The starting design was a nanobody modelled against a DOMON domain-containing protein from Spirochaetaceae, and it sat side-on, holding the target mostly through its framework.

Target sequence: MKKKFFLILMICLLSIPAFSEQRIEEKGFILVWETEADKLVVTLSAETTGWIAFGIGATSVMRDANIIMLWVDDEMGIAMAEDHFGTGKFKHASDIDLGGSQDVQVLTGRQTEDTTEITFTIPLDSGDEYDTVLERGEVYRLLLASNKSDKITWKHNSKYAADIEIR

Starting nanobody: EVQLVESGGGLVQAGGSLRLSCAASGSISSINRMGWYRQAPGKQRVVVASITSDGSTKYSNSVKGRFTISRDNAKNTVYLQMNSLKPEDTAVYYCWLADASFIYYWGQGTQVTVSS

The two are predicted to dock like this:
């Protein structure tokens, strides 16, 4: 179905730009991203009621990635975010603990019985030494992860990685 | 541009009280929600309290009955009255607001230290 439908859309390129949306659906993650002025607007959904994570700009596993940890607070139903930095292949720390700043902005978040979905923004260039500068037309390493718990740990239950273009 | 200026942090003994204030200045078209969160070093940040544009309040279970969020519409100011303070309330407290366009603005934080 997908392959045949995709071919049909390619034939109709002049009438509908069917694949302009920047989107990934893999391993229970749904990610949509779009540039808007000086910001990247991101919607991330995963099959969990725990934390979800978006990382971009890794050079080796998690090293050098700007990592956004996201969750919906169980008590108040408010979406929360922490800006982290990949300090090594298998470790990350909060930007605040490293002397940086928190530049993530949460727009909306909701949690169902089995799914968390959060929309947030990050600046393309925060001016922070701990954030990757994102340039339109460039390709970056994407990391997605999730966990069953809202407690931020290095362990995750599910993960996905790819290279994406920021258009 | 909107700026948030926090005040009222400090050192206090357990059982004491502090009142935090956060004044918003600049071009504010409409406020959707205001609130406070806190973060201790090496700990995950947690939401403390929030107040909506219609005045509805919410509190985390750890502060219910001890903390009160309120606002002064004329001054675009949000307050956090913190009573019966405990050592576990020690953290940097940040205010935030979200406007009608879902743009969040943050304070730089104010330190609250509760000694035994």
């Amino acid at each position: 179905m997908k392959k045949k439908f995709f071919l049909i859309l390619m034939i109709c390129l002049l009438s509908i730009p069917a694949f302009s949306e920047q989107r990934i659906e893999e391993k229970g993650f749904i990610l949509v991203w779009e540039t808007e002025a000086d910001k990247l607007v991101v919607t991330l959904s995963a099959e969990t009621t725990g934390w979800i994570a978006f990382g971009i700009g890794a050079t080796s596993v998690m090293r050098d990635a700007n990592i956004i940890m996201l969750w919906v607070d169980d008590e108040m139903g408010i979406a929360m975010a922490e800006d982290h930095f990949g300090t090594g292949k298998f470790k990350h720390a909060s930007d605040i603990d490293l002397g940086g700043s928190q530049d993530v902005q949460v727009l909306t978040g909701r949690q169902t019985e089995d799914t968390t979905e959060i929309t947030f923004t990050i600046p393309l260039d925060s001016g922070d030494e701990y954030d990757t500068v994102l340039e339109r037309g460039e390709v970056y390493r994407l990391l997605l992860a999730s966990n069953k718990s809202d407690k931020i740990t290095w362990k995750h239950n599910s993960k996905y990685a790819a290279d994406i273009e920021i258009r | 541009e909107v700026q948030l200026v926090e005040s009222g942090g400090g050192l206090v003994q357990a059982g004491g009280s502090l009142r935090l204030s956060c004044a918003a200045s600049g071009s504010i078209s409409s406020i959707n929600r205001m609130g406070w969160y806190r973060q201790a070093p090496g700990k995950q940040r947690v939401v403390v309290a929030s107040i909506t544009s219609d005045g509805s309040t919410k509190y985390s279970n750890s502060v219910k009955g001890r903390f009160t969020i309120s606002r002064d519409n004329a001054k675009n100011t949000v307050y956090l009255q913190m009573n019966s303070l405990k050592p576990e309330d020690t953290a940097v407290y940040y205010c935030w607001l979200a406007d009608a366009s879902f743009i969040y603005y943050w304070g730089q934080g104010t330190q609250v230290t509760v000694s035994s």

With each chain numbered sequentially, the binder's Tyr37, Gln44, Arg45 and Val47 covered a largely hydrophobic target patch that included Trp71, Ile78 and Met80. In CDR3, Tyr104 rested against target Val106. All structures and outcomes here came from computed predictions of the interface, not from measurements.

## Mutant 1: Y59A+A100V

Y59A+A100V came out ahead of the start in the prediction and became the incumbent, the design on which further mutations were made. Binder position 59, in CDR2, only grazed target Met76 before and after, and position 100, in CDR3, had no lasting contact. The contacts did not explain the gain.

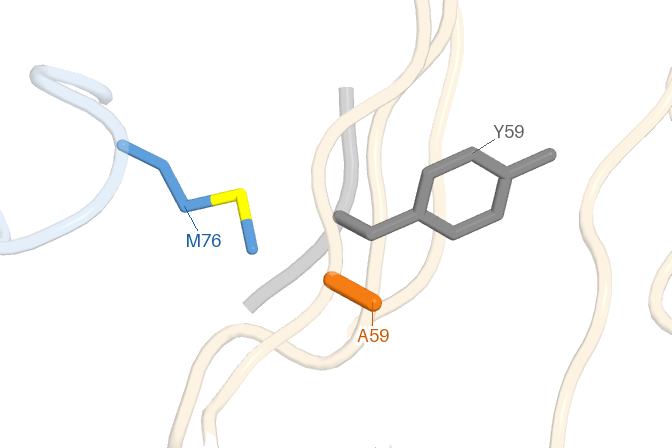
Y59A beside target Met76, with the old side chain gray, the new one orange and the target blue. Dashes in these pictures mark polar contacts in a single prediction; the text goes by what most predictions agree on, which may be fewer bonds.

## Mutant 2: A59S+Y104W

A59S+Y104W fell far behind in the prediction and was dropped. The incumbent's Tyr104 lay against target Ile78, Ala79 and Val106 and shared a backbone hydrogen bond with Leu107. The mutant could not be placed reliably, so a poor fit of the bulkier tryptophan was only a possibility.

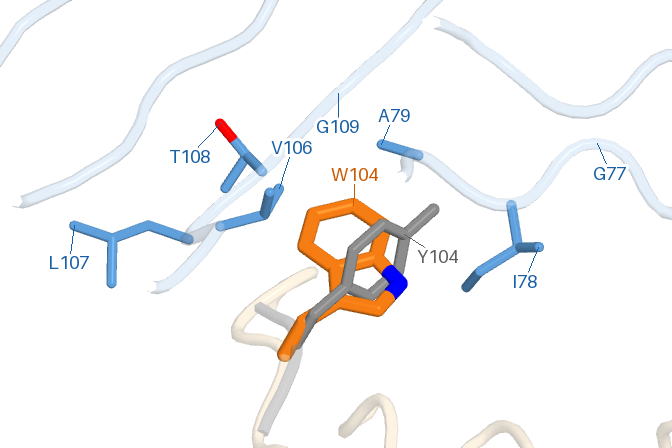
Y104W overlaid on the incumbent's pose, near target Ile78, Ala79 and Val106.

## Mutant 3: Y104E

With Y104E, predicted binding was much weaker, and the incumbent stayed. No dependable pose emerged, but this single mutation showed that binder position 104 mattered. Glutamate probably suffered from bringing a charge to the nonpolar surface that the ring had covered.

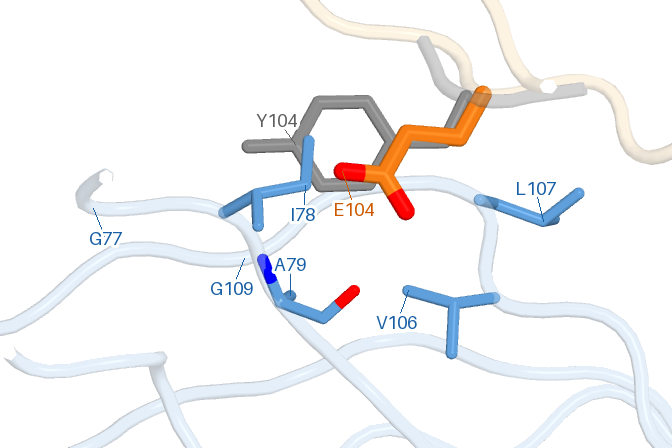
Y104E overlaid on the incumbent's pose, near target Ile78 and Val106.

## Mutant 4: F102G+Y104F

F102G+Y104F was expected to hurt badly and was discarded. The binder lost the Phe102 ring, which had brushed target Leu107 and Thr108, and the Tyr104 hydroxyl. The resulting pose was uncertain, and neither loss could be singled out.

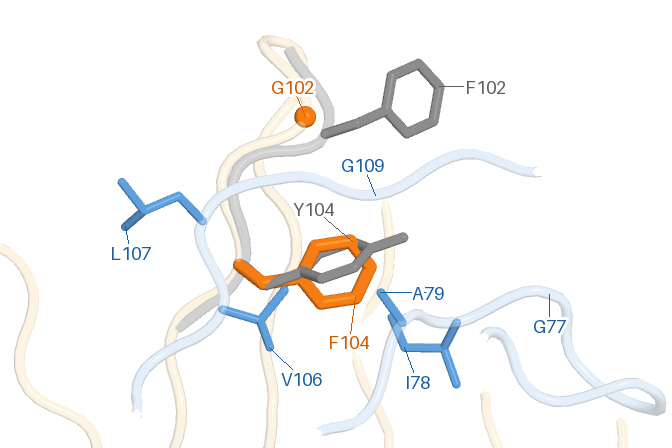
F102G+Y104F overlaid on the incumbent's pose, with target Ile78, Val106 and Leu107.

## Mutant 5: T57A+F102Y

With T57A+F102Y, the modelled interface improved, and both mutations were kept. Binder position 57, in CDR2, made no persistent contact, while Tyr102 skimmed target Leu107 and Thr108 just as phenylalanine had. The contacts revealed no cause.

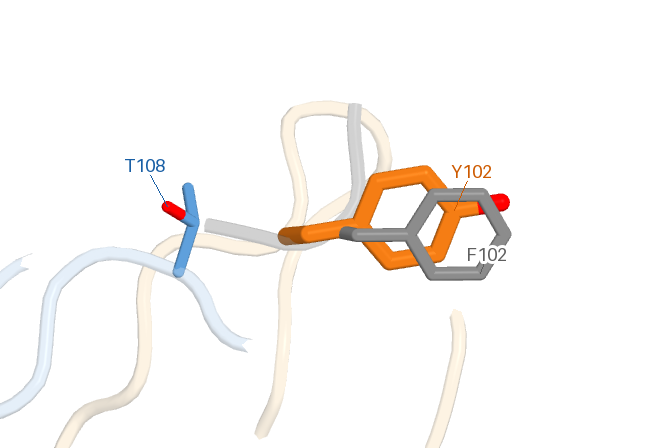
F102Y beside target Thr108.

## Mutant 6: R33K+Y102P+Y104L

R33K+Y102P+Y104L made the modelled interface deteriorate sharply, leaving mutant 5 the incumbent. In CDR1, lysine lost the hydrogen bond from Arg33 to the backbone of target Met76. Leu104 held target Val106 but gave up Ile78, Ala79 and Thr108, suggesting that it could not replace the broad ring. Pro102 packing against target Thr108 and a new salt bridge from Arg45 to target Glu82 did not compensate.

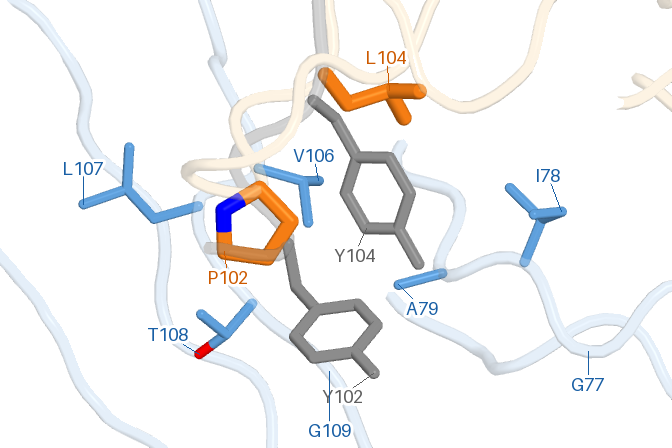
Y102P+Y104L with target Ile78, Val106 and Thr108.

## Mutant 7: R33S+A98E+Y102G

Predicted binding was stronger for R33S+A98E+Y102G, which became the incumbent. Ser33 lost the bond to target Met76, Glu98 in CDR3 found no steady partner, and Gly102 remained marginal. Elsewhere, binder Trp106 gained a hydrogen bond to the backbone of target Val106, while binder Lys58 left Met76. No single mutation could take the credit.

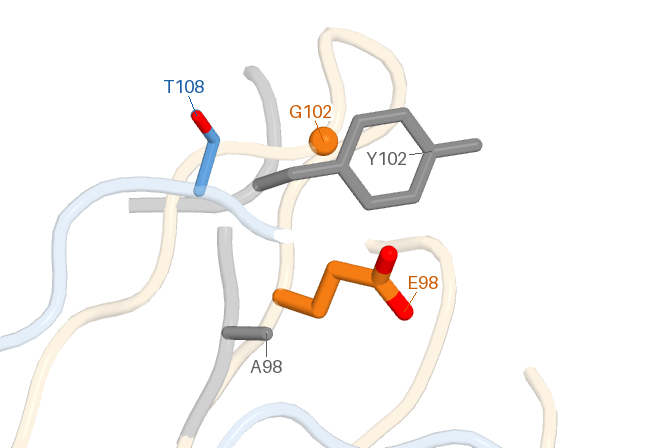
A98E+Y102G with target Thr108.

## Mutant 8: T52S+Y104F

T52S+Y104F came out behind in the prediction and was set aside. Binder position 52, in CDR2, had no stable contact either way. The incumbent's Tyr104 spanned target Ile78, Ala79 and Val106 through Thr108, with its hydroxyl bonded to the Ala79 backbone. Phenylalanine packed only against Ile78, suggesting that the hydroxyl helped seat the ring.

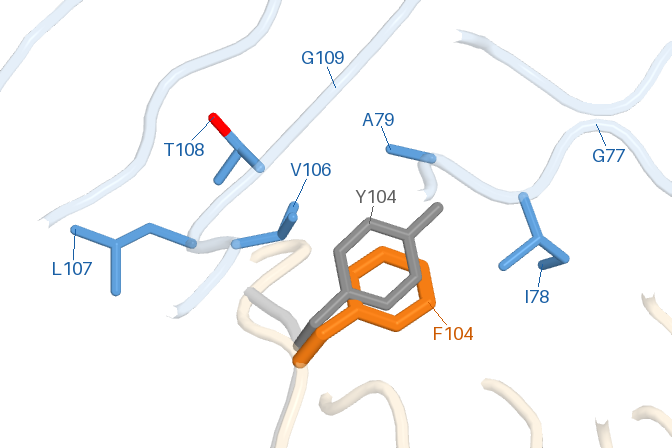
Y104F among target Ile78, Ala79 and Val106.

## Mutant 9: A59R+G102Q+Y104F

A59R+G102Q+Y104F weakened predicted binding, so the incumbent stood. Despite their longer side chains, binder Arg59 and Gln102 hardly reached the target. Phe104 kept the backbone bond with target Leu107 but again lost the Ala79 bond and most of the packing.

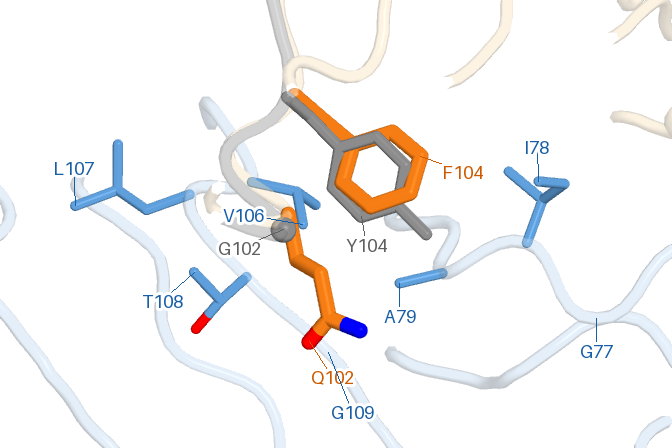
G102Q+Y104F with target Ala79, Leu107 and Thr108.

## Mutant 10: Y104H

Y104H was expected to hurt and was not kept. Histidine made backbone hydrogen bonds to target Gln105 and Val106 but packed only against Val106, and binder Trp106 lost its hydrogen bond. The smaller, more polar ring apparently could not bridge to target Ile78 and Ala79.

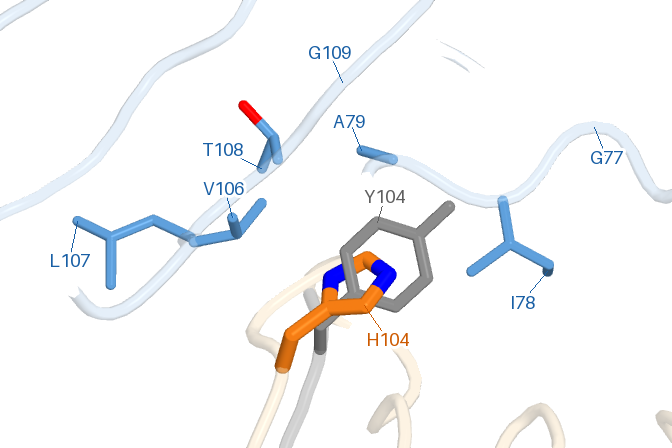
Y104H among target Ile78, Ala79 and Val106.

## Mutant 11: S33R

The reversion S33R improved the modelled interface and gave a new incumbent. Binder Arg33 regained its hydrogen bond to the backbone of target Met76, probably thanks to its long reach, and binder Trp106 settled against target Ile78. Mutant 7 had therefore likely advanced despite R33S.

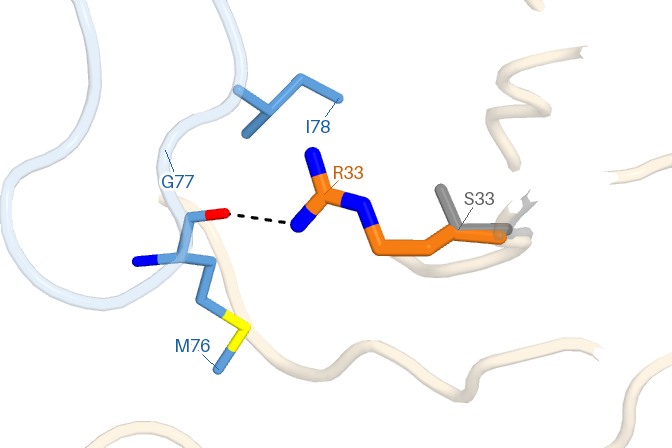
S33R beside target Met76, Gly77 and Ile78.

## Mutant 12: K58D+Y104W

K58D+Y104W left predicted binding far weaker and was rejected. In CDR2, aspartate gave up lysine's packing against target Met76 and put a possibly repulsive charge near target Glu75. Trp104 lost target Ala79 and Thr108, while binder Trp106 lost its Ile78 contact and its hydrogen bond. Either mutation could have been responsible.

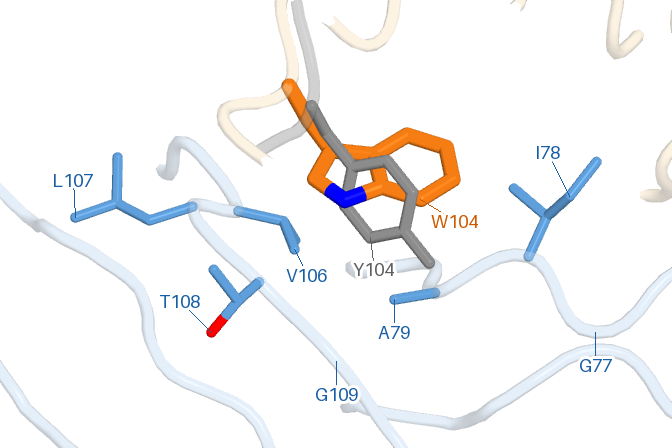
Y104W among target Ile78, Ala79 and Thr108.

## Mutant 13: R33L

R33L came out far behind in the prediction, and mutant 11 remained the incumbent. Leucine's side chain could not hydrogen-bond to target Met76 and merely brushed Ile78. Binder Tyr104 and Trp106 also lost some packing, so the disturbance seemed to spread beyond the missing bond.

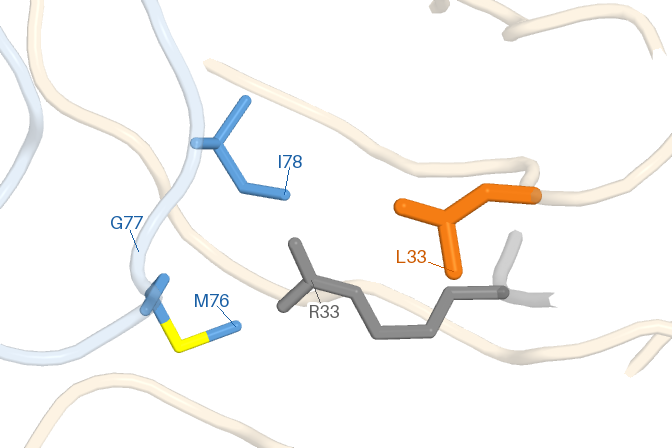
R33L beside target Met76, Gly77 and Ile78.

## Mutant 14: D54G+G102Y+I103M

D54G+G102Y+I103M was expected to help and took over as the incumbent. Binder position 54, in CDR2, still had no steady contact. The Tyr102 backbone now bonded to target Thr108, and Met103 leaned on target Leu107, whereas isoleucine had leaned on Thr108. Tyr104 added a hydrogen bond to the backbone of target Gly109. Together, the mutations may have seated CDR3 more snugly along this strand.

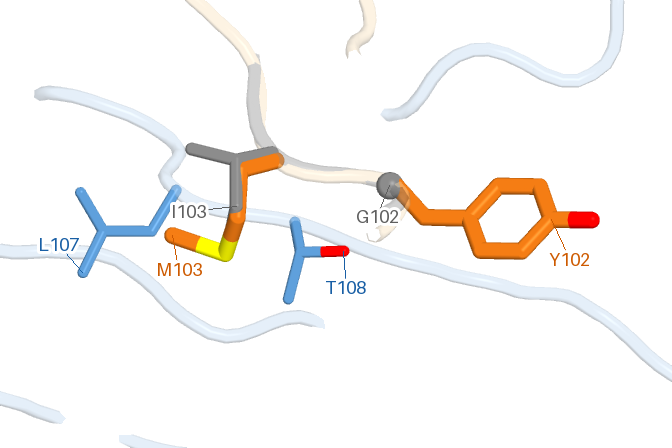
G102Y+I103M beside target Leu107 and Thr108.

## Mutant 15: R33L+Y102G+Y104F

Under R33L+Y102G+Y104F, the modelled interface deteriorated greatly, and nothing was carried forward. The mutated positions lost their hydrogen bonds to target Met76, Ala79, Thr108 and Gly109, and Phe104 packed only against target Ile78. This echoed the earlier losses at binder positions 33 and 104.

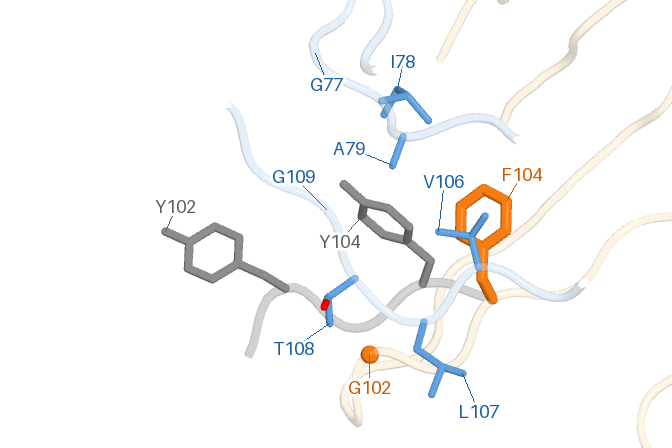
Y102G+Y104F with target Ala79, Thr108 and Gly109.

## Mutant 16: M103I+Y104W

Predicted binding was much weaker with M103I+Y104W, and the incumbent held. Binder Ile103 only grazed target Leu107 and Thr108. Trp104 packed broadly but lacked tyrosine's hydrogen bonds to target Ala79 and Gly109. Coverage alone seemed insufficient, although M103I may have contributed.

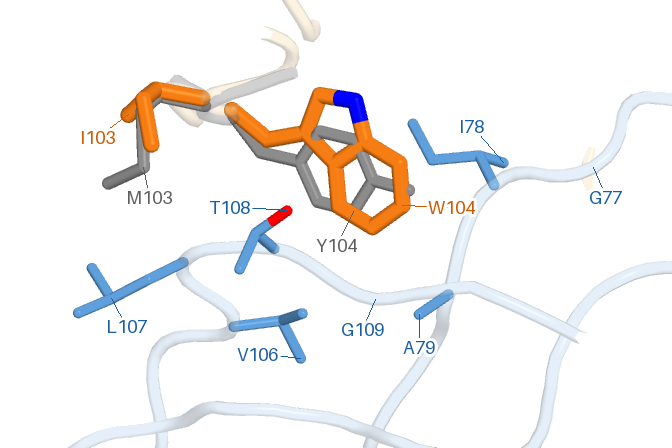
M103I+Y104W with target Ala79, Leu107 and Gly109.

## The resulting design

Mutant 14 was the best overall, with a confidently modelled interface, and came out far ahead of the start in the prediction. It carried D54G+T57A+Y59A+A98E+A100V+F102Y+I103M.

Final nanobody: EVQLVESGGGLVQAGGSLRLSCAASGSISSINRMGWYRQAPGKQRVVVASITSGGSAKASNSVKGRFTISRDNAKNTVYLQMNSLKPEDTAVYYCWLEDVSYMYYWGQGTQVTVSS

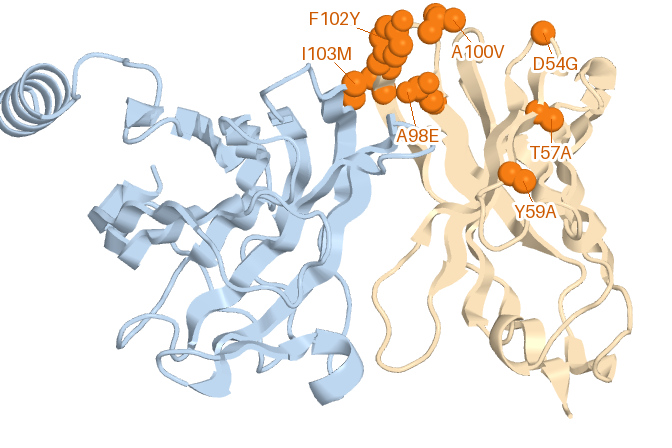
The final complex, with the target pale blue, the binder pale orange and side chains that differ from the start as orange spheres.

The predictions favored tyrosine at binder position 104, with a ring to span target Ile78 and Val106 and a hydroxyl to reach the backbone of Ala79 and Gly109. They also favored a long hydrogen-bond donor, arginine, at position 33. Binder Tyr102 and Met103 appeared to suit the strand at target Leu107 and Thr108, though neither was tested alone.

The framework's contribution was never probed by mutation. Its hydrophobic Tyr37, Val47 and Trp106 covered the patch around target Ile78 and Met80, while its Gln39, Gln44, Arg45 and Asn61 supplied hydrogen bonds.

The predictions argued against leucine or serine at binder position 33 and, less certainly, aspartate at 58. Above all, they disfavored replacing Tyr104: every mutant that did so fell behind, whether the substitute was charged, aliphatic or another aromatic.